# Designing a minibinder for a Cytophagales STAS domain protein

How do you grip a surface where oily side chains are mixed in with polar and charged ones? That is the problem posed by this site on a STAS domain-containing protein from Cytophagales. Phenylalanine, isoleucine, methionine and prolines offer nonpolar surface to cover, but beside them sit amides and hydroxyls that are costly to bury without hydrogen bonds, along with positively charged lysines and an arginine.

Target sequence: MYEIAADVDRNILLLRLEGFLTDDEIAAGVTLVMSEVKKLKSGFVVINDISKLKPASPQGTEDIKKAQKYVIDLGASKIIRVTENPISKMQFNRTGVAAGYEAMEVETLEAAYALIG

Starting binder: GLTREELAAELIELIRGIGAAETPDGAAQIEWLREGPDSVENNFNAILYVTSEAFDNPAAMRRLIAVLRRAEEAEFRAAGRAVERSARRRNQ

In silico complex, binder last:
Amino acid sequence: MYEIAADVDRNILLLRLEGFLTDDEIAAGVTLVMSEVKKLKSGFVVINDISKLKPASPQGTEDIKKAQKYVIDLGASKIIRVTENPISKMQFNRTGVAAGYEAMEVETLEAAYALIG
Amino acid sequence: GLTREELAAELIELIRGIGAAETPDGAAQIEWLREGPDSVENNFNAILYVTSEAFDNPAAMRRLIAVLRRAEEAEFRAAGRAVERSARRRNQ
Repeated sequence: MYEIAADVDRNILLLRLEGFLTDDEIAAGVTLVMSEVKKLKSGFVVINDISKLKPASPQGTEDIKKAQKYVIDLGASKIIRVTENPISKMQFNRTGVAAGYEAMEVETLEAAYALIG
Repeated sequence: GLTREELAAELIELIRGIGAAETPDGAAQIEWLREGPDSVENNFNAILYVTSEAFDNPAAMRRLIAVLRRAEEAEFRAAGRAVERSARRRNQ
């Protein structure tokens, strides 16, 4: 399951992803990310809560990577990931070489909101 | 050290060893490792899966760390060190 919401007032894109997502669920989620992010202004912050997310299929993984590139290209200034899994942190760092944005990892959603300032 | 194909075989045995082979998500990981054993992404996803599913299982974590230490590629060895550091912190 997933929750994807733009907070226009704070200029935040919130993603909460949980469990084993099918390729169809990932494709639908990516579509929703693309529509929600358009409500935001360049310089928006992404909070990506993946603390309960299980690995997707190879196709799903590729689609997630493309979505990450899309939000960076639209002007994400920070991507804050919520996870305790060190392999999840490494995987995103392998693919998230970001010119012009700040990548951070925290262990709780509350900590993610505390970093926004 | 272990090639990607050899690492994939070890990860399949690890998924079996933690009792996950009969679950839908564990069976899927095994299938993807068998279909693409030379894939860096498939191997990392399997490592992520084992770390997530067996984080409370010290024997499984020790076996994962030992397998990753034997990997030919430095990225997988680094993953083993990261798992080891994380497991030590969780046991404090």

Every structure and binding outcome here comes from computation, and none from experiment.

In the starting model, the binder's helix 3 lies against target P55, N85, I87 and Q91. Helix 2 reaches target F20 and K54, while helix 5 meets target P86, M90 and R94. Each design is made from the current lead and compared with it, beginning with this binder.

1. True or false: N42H, L48N and Y49L together change predicted binding very little? True. In helix 3, L48 rests against target P55, N85, I87 and S88. Asparagine keeps the I87 contact and hydrogen bonds to target N85, S88 and Q91, which may offset lost nonpolar packing. L49 adds target K54 to the tyrosine's P55 contact, and H42 loses a faint touch on target P58. Elsewhere, binder D25 gives up its salt bridge to target K54. The mutations are not kept.

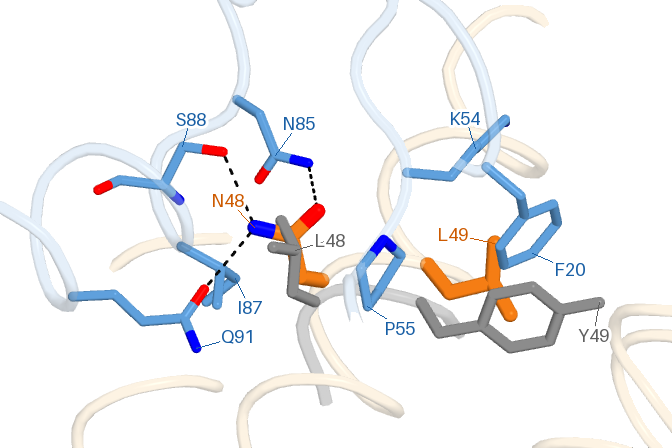
L48N and Y49L near target K54, P55, N85, S88 and Q91, with old side chains gray, new ones orange and target residues blue. Each close-up shows one of several predicted models, with close polar atoms joined by dashes; the text follows the consensus of the predictions, so the two can differ.

2. Is binding lost with A79T? Yes, predicted binding declines sharply. The helix 5 alanine sits against target M90, and with threonine the binder can no longer be placed reliably. A branched, partly polar side chain may fit poorly there, so alanine stays.

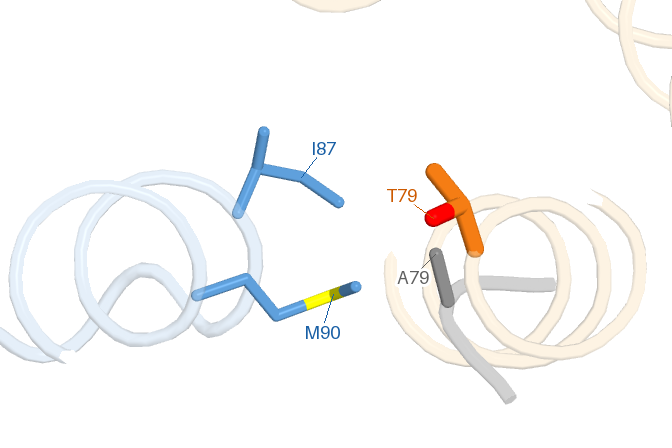
A79T beside target I87 and M90.

3. Are L48G and S52V likely to strengthen binding? No, they are predicted to weaken it, and both are dropped. Glycine only grazes target N85 and I87, where leucine fitted snugly, and V52 makes as little of target N85 as serine did. Binder N45 also loses its hydrogen bond to target T61. The missing leucine is the likelier cause, though neither mutation is tested alone.

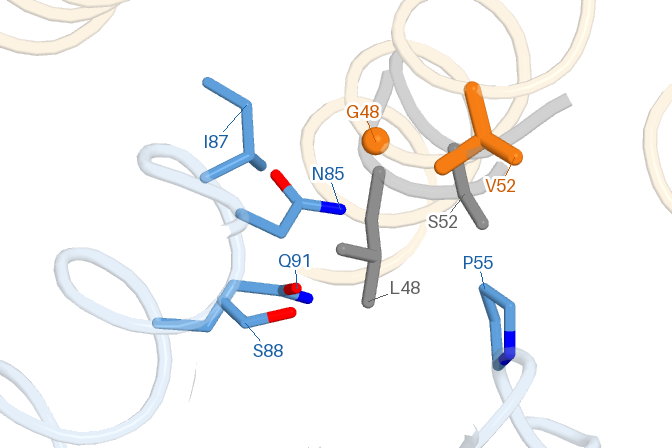
L48G and S52V with target P55, N85, I87, S88 and Q91.

4. Do F44Y, L48P and E75H weaken or strengthen the binder's grip? They weaken the modelled grip greatly, leaving no dependable complex. In the current lead, which stands, F44 lies against target I87 and R94, and E75 forms a salt bridge with that arginine. Histidine would probably forfeit the charge pairing, and proline at 48 could distort helix 3.

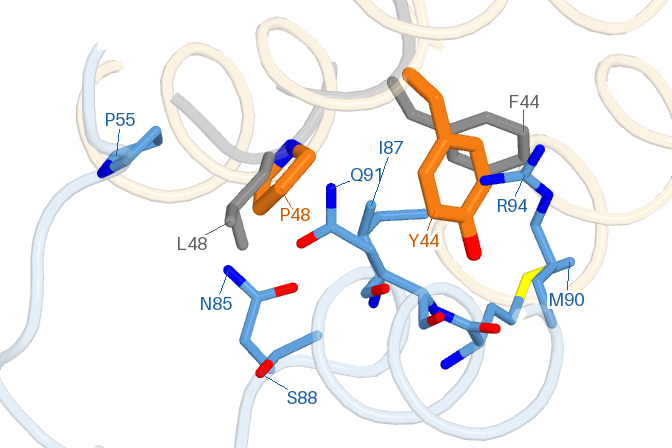
L48P and F44Y, laid onto the earlier design's pose, near target P55, I87, M90 and R94.

5. Would a variant with Q29A, W32R and L48G outcompete the current lead? No, it is predicted to lose badly. Q29 only brushes target P55, but W32 in helix 2 spreads across target F20, A56, S57 and P58. Removing both that ring and the leucine plausibly strips away too much nonpolar surface, although the variant's position is too uncertain to check.

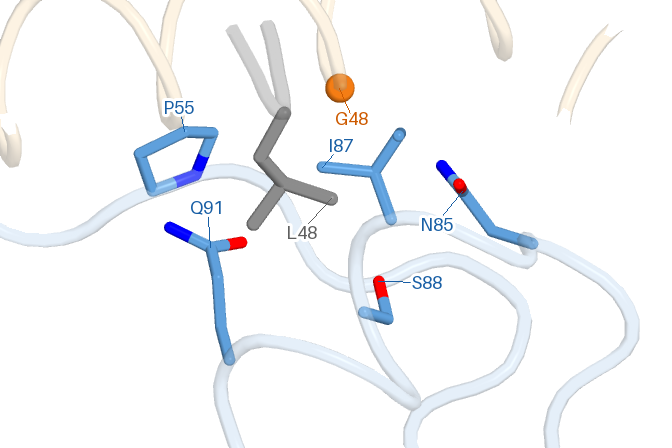
L48G facing target P55, N85, I87, S88 and Q91.

6. Is a variant with S52N and E75M going to bind worse? Yes, far worse by prediction, with no clear docking arrangement. Binder S52 has only a glancing contact with target N85, whereas E75 pairs with target R94. Uncharged methionine cannot make that salt bridge, which is a reasonable but unproven explanation. Neither mutation is kept.

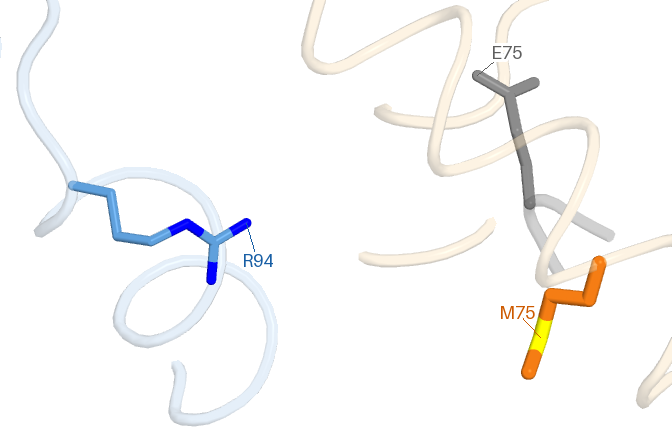
E75M beside target R94.

7. True or false: N45E changes binding very little? False, computed binding deteriorates severely, and the binder finds no convincing placement. N45, in helix 3, touches target P55 and hydrogen bonds to target T61 and Q91. Glutamate is longer, charged and unable to donate a side-chain hydrogen bond, so it probably suits these neutral partners poorly. Asparagine stays.

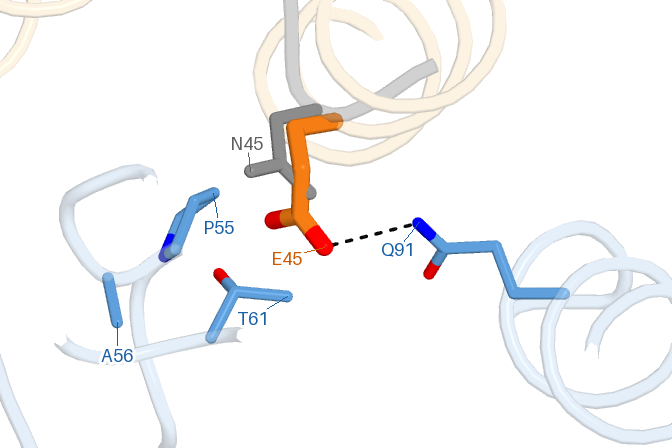
N45E among target P55, A56, T61 and Q91.

8. Is binding lost with Y49F and A79I? Yes, it is predicted to fall steeply, and the pair is discarded. There is no trustworthy structure to inspect, but phenylalanine retains the ring that Y49 sets against target P55. Suspicion therefore falls on isoleucine crowding target M90, in line with A79T.

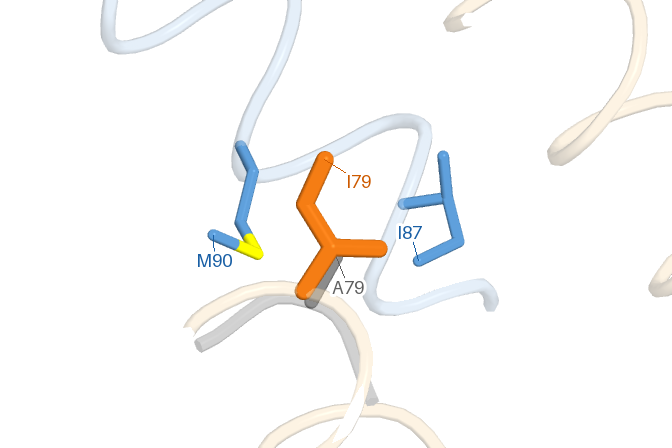
A79I beside target I87 and M90.

9. Is L48I likely to strengthen binding? Yes, the prediction improves. Isoleucine stays against target P55 and I87, and trades the leucine's packing on target N85 and S88 for a backbone hydrogen bond to N85. The side chains are isomers, so the gain presumably comes from shape, with the earlier branch seating helix 3 differently. This becomes the current lead.

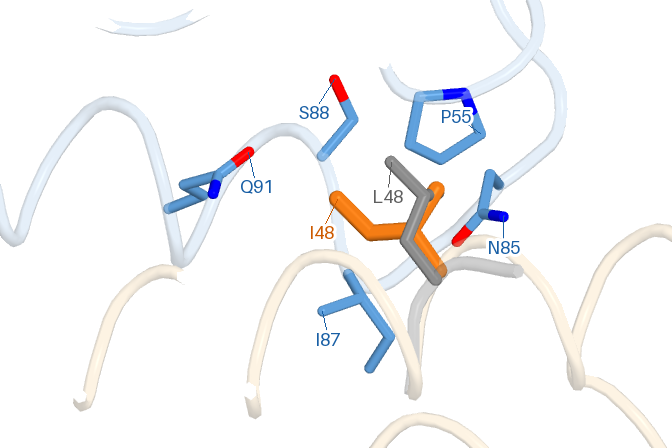
L48I with target P55, N85, I87, S88 and Q91.

10. Do W32R and S86H weaken or strengthen the grip? They weaken the expected grip drastically, and no reliable complex emerges. Arginine replaces the broad ring over target F20 and P58 with a flexible, charged chain, while histidine adds bulk where S86 meets target P86. W32R also appears in design 5, which hints that the tryptophan matters without isolating it. The current lead holds.

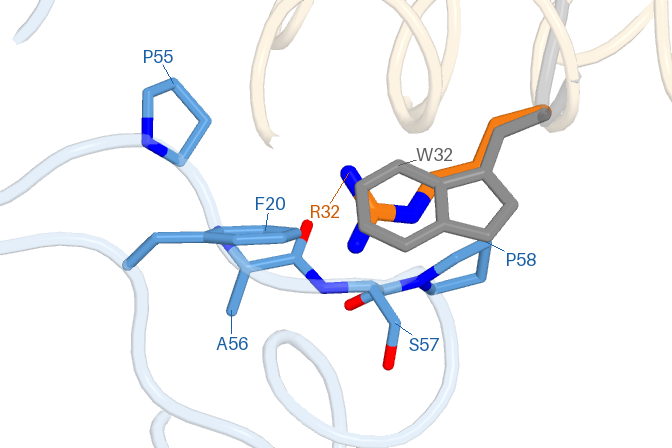
W32R, laid onto the earlier design's pose, near target F20, A56, S57 and P58.

11. Would a variant with P24E, S52D and E73D outcompete the current lead? Yes, the prediction suggests it would. Where serine hardly reached target N85, D52 lies against it and forms a hydrogen bond, a natural pairing of carboxylate and amide. In helix 2, E24 settles onto target F20, which proline only skimmed. Loop position 73 has no lasting target contact either way. The credit cannot be divided, and all three mutations carry forward.

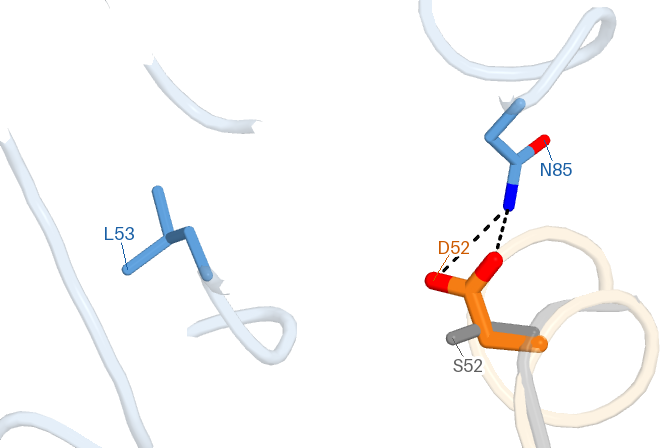
S52D near target L53 and N85.

12. Is a variant with D25Q, N45R and P58E going to bind worse? Yes, much worse in the model, so it is set aside. Q25 keeps contact with target F20 but loses the salt bridge to target K54. R45 leans on target P55 and P58 without the asparagine's hydrogen bonds to T61 and Q91. The binder's own position 58, in helix 4, stays out of the interface. The lost polar pairings probably explain the drop.

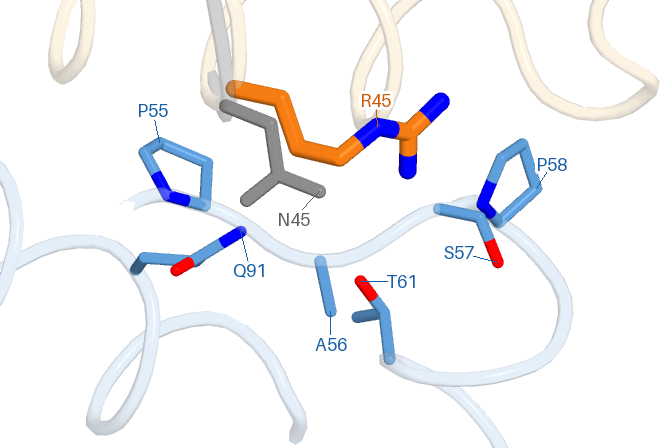
N45R among target P55, P58, T61 and Q91.

13. True or false: A54G and F55K change binding very little? False, predicted binding improves. These binder positions, at the end of helix 3 and in the following loop, make no persistent target contact before or after. Binder A82 newly meets target P86, but the contacts do not really explain the gain. Both mutations join the current lead.

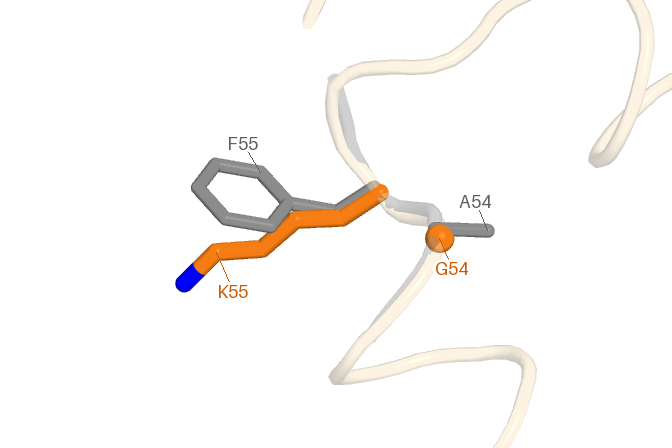
A54G and F55K, with no target residue close enough to be drawn.

14. Is binding lost with S86D and R88E? No, it is predicted to be preserved. In helix 5, aspartate rests on target P86 as serine did, and binder position 88 engages nothing on the target consistently. The contact between binder A82 and target P86 disappears at little apparent cost. The current lead is unchanged.

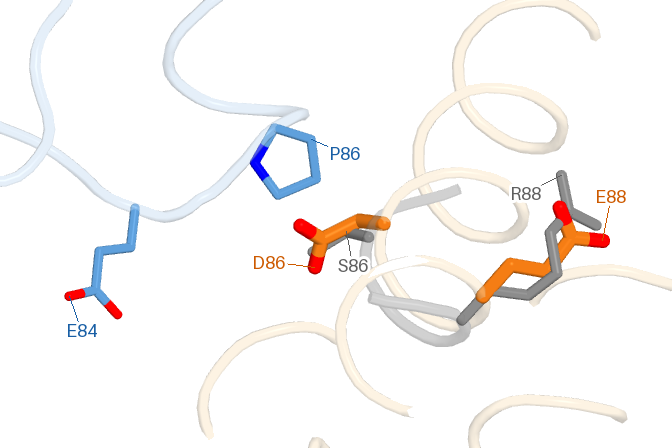
S86D and R88E near target E84 and P86.

15. Is I48L likely to strengthen binding? No, restoring leucine weakens predicted binding. It keeps the backbone hydrogen bond to target N85, so that bond alone cannot explain isoleucine's advantage. However, it loses contact with target Q91, and binder N45 and D52 lose hydrogen bonds to target A56 and N85, respectively. Isoleucine may help position its neighbours, and it stays.

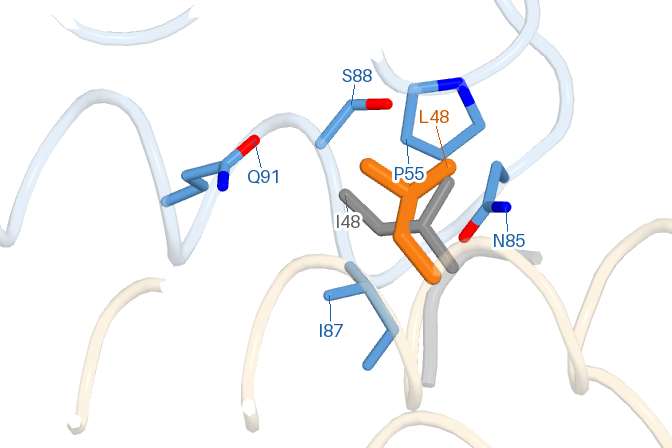
I48L with target P55, N85, I87, S88 and Q91.

16. Do D56E and R88E weaken or strengthen the grip? Neither, the computed grip is essentially unchanged. Binder positions 56, in a loop, and 88, in helix 5, have no stable target contact in either form. Binder A82 again parts from target P86 with little effect, and the mutations are not adopted.

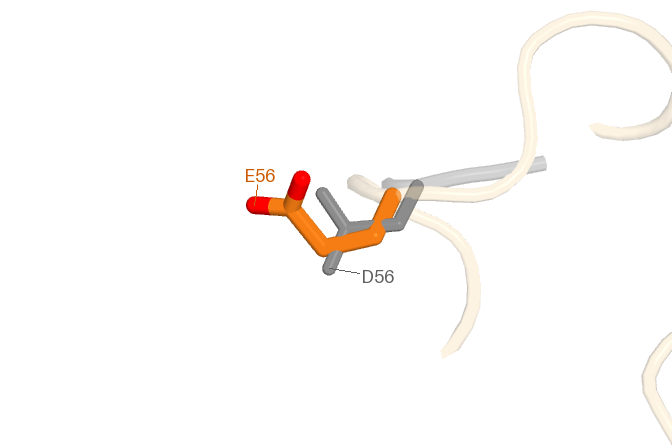
D56E, with no target residue close enough to be drawn.

The best design overall is design 13, which carries P24E, L48I, S52D, A54G, F55K and E73D. It is predicted to bind far better than the starting binder, with a confidently modelled interface.

Final binder: GLTREELAAELIELIRGIGAAETEDGAAQIEWLREGPDSVENNFNAIIYVTDEGKDNPAAMRRLIAVLRRAEDAEFRAAGRAVERSARRRNQ

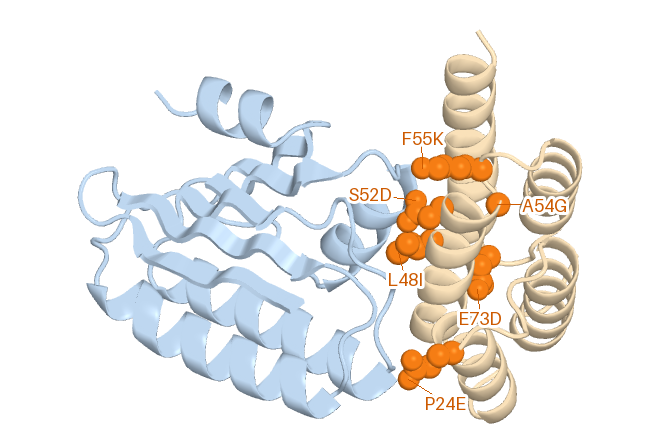
The final complex, with the target pale blue, the binder pale orange and side chains that differ from the start as orange spheres.

So what does this target want? The predictions favor a central helix that combines nonpolar packing with well-placed hydrogen bonds. The clearest evidence is for isoleucine at binder position 48, against target P55 and I87, and asparagine at 45, bonded to target T61, Q91 and the A56 backbone. On helix 5, they favor a small alanine at 79 against target M90.

Support for the rest comes from contacts and combined mutations. The favored binder has aromatic rings at 32, over target F20, and 44, over target I87 and R94. It puts aspartate at 52 beside target N85, and acids at 25, 41 and 75 opposite target K54, K65 and R94. The predictions argue against longer, charged residues at 45 and branched ones at 79. More tentatively, they disfavor glycine or proline at 48, arginine at 32, and removing the negative charge at 25 or 75.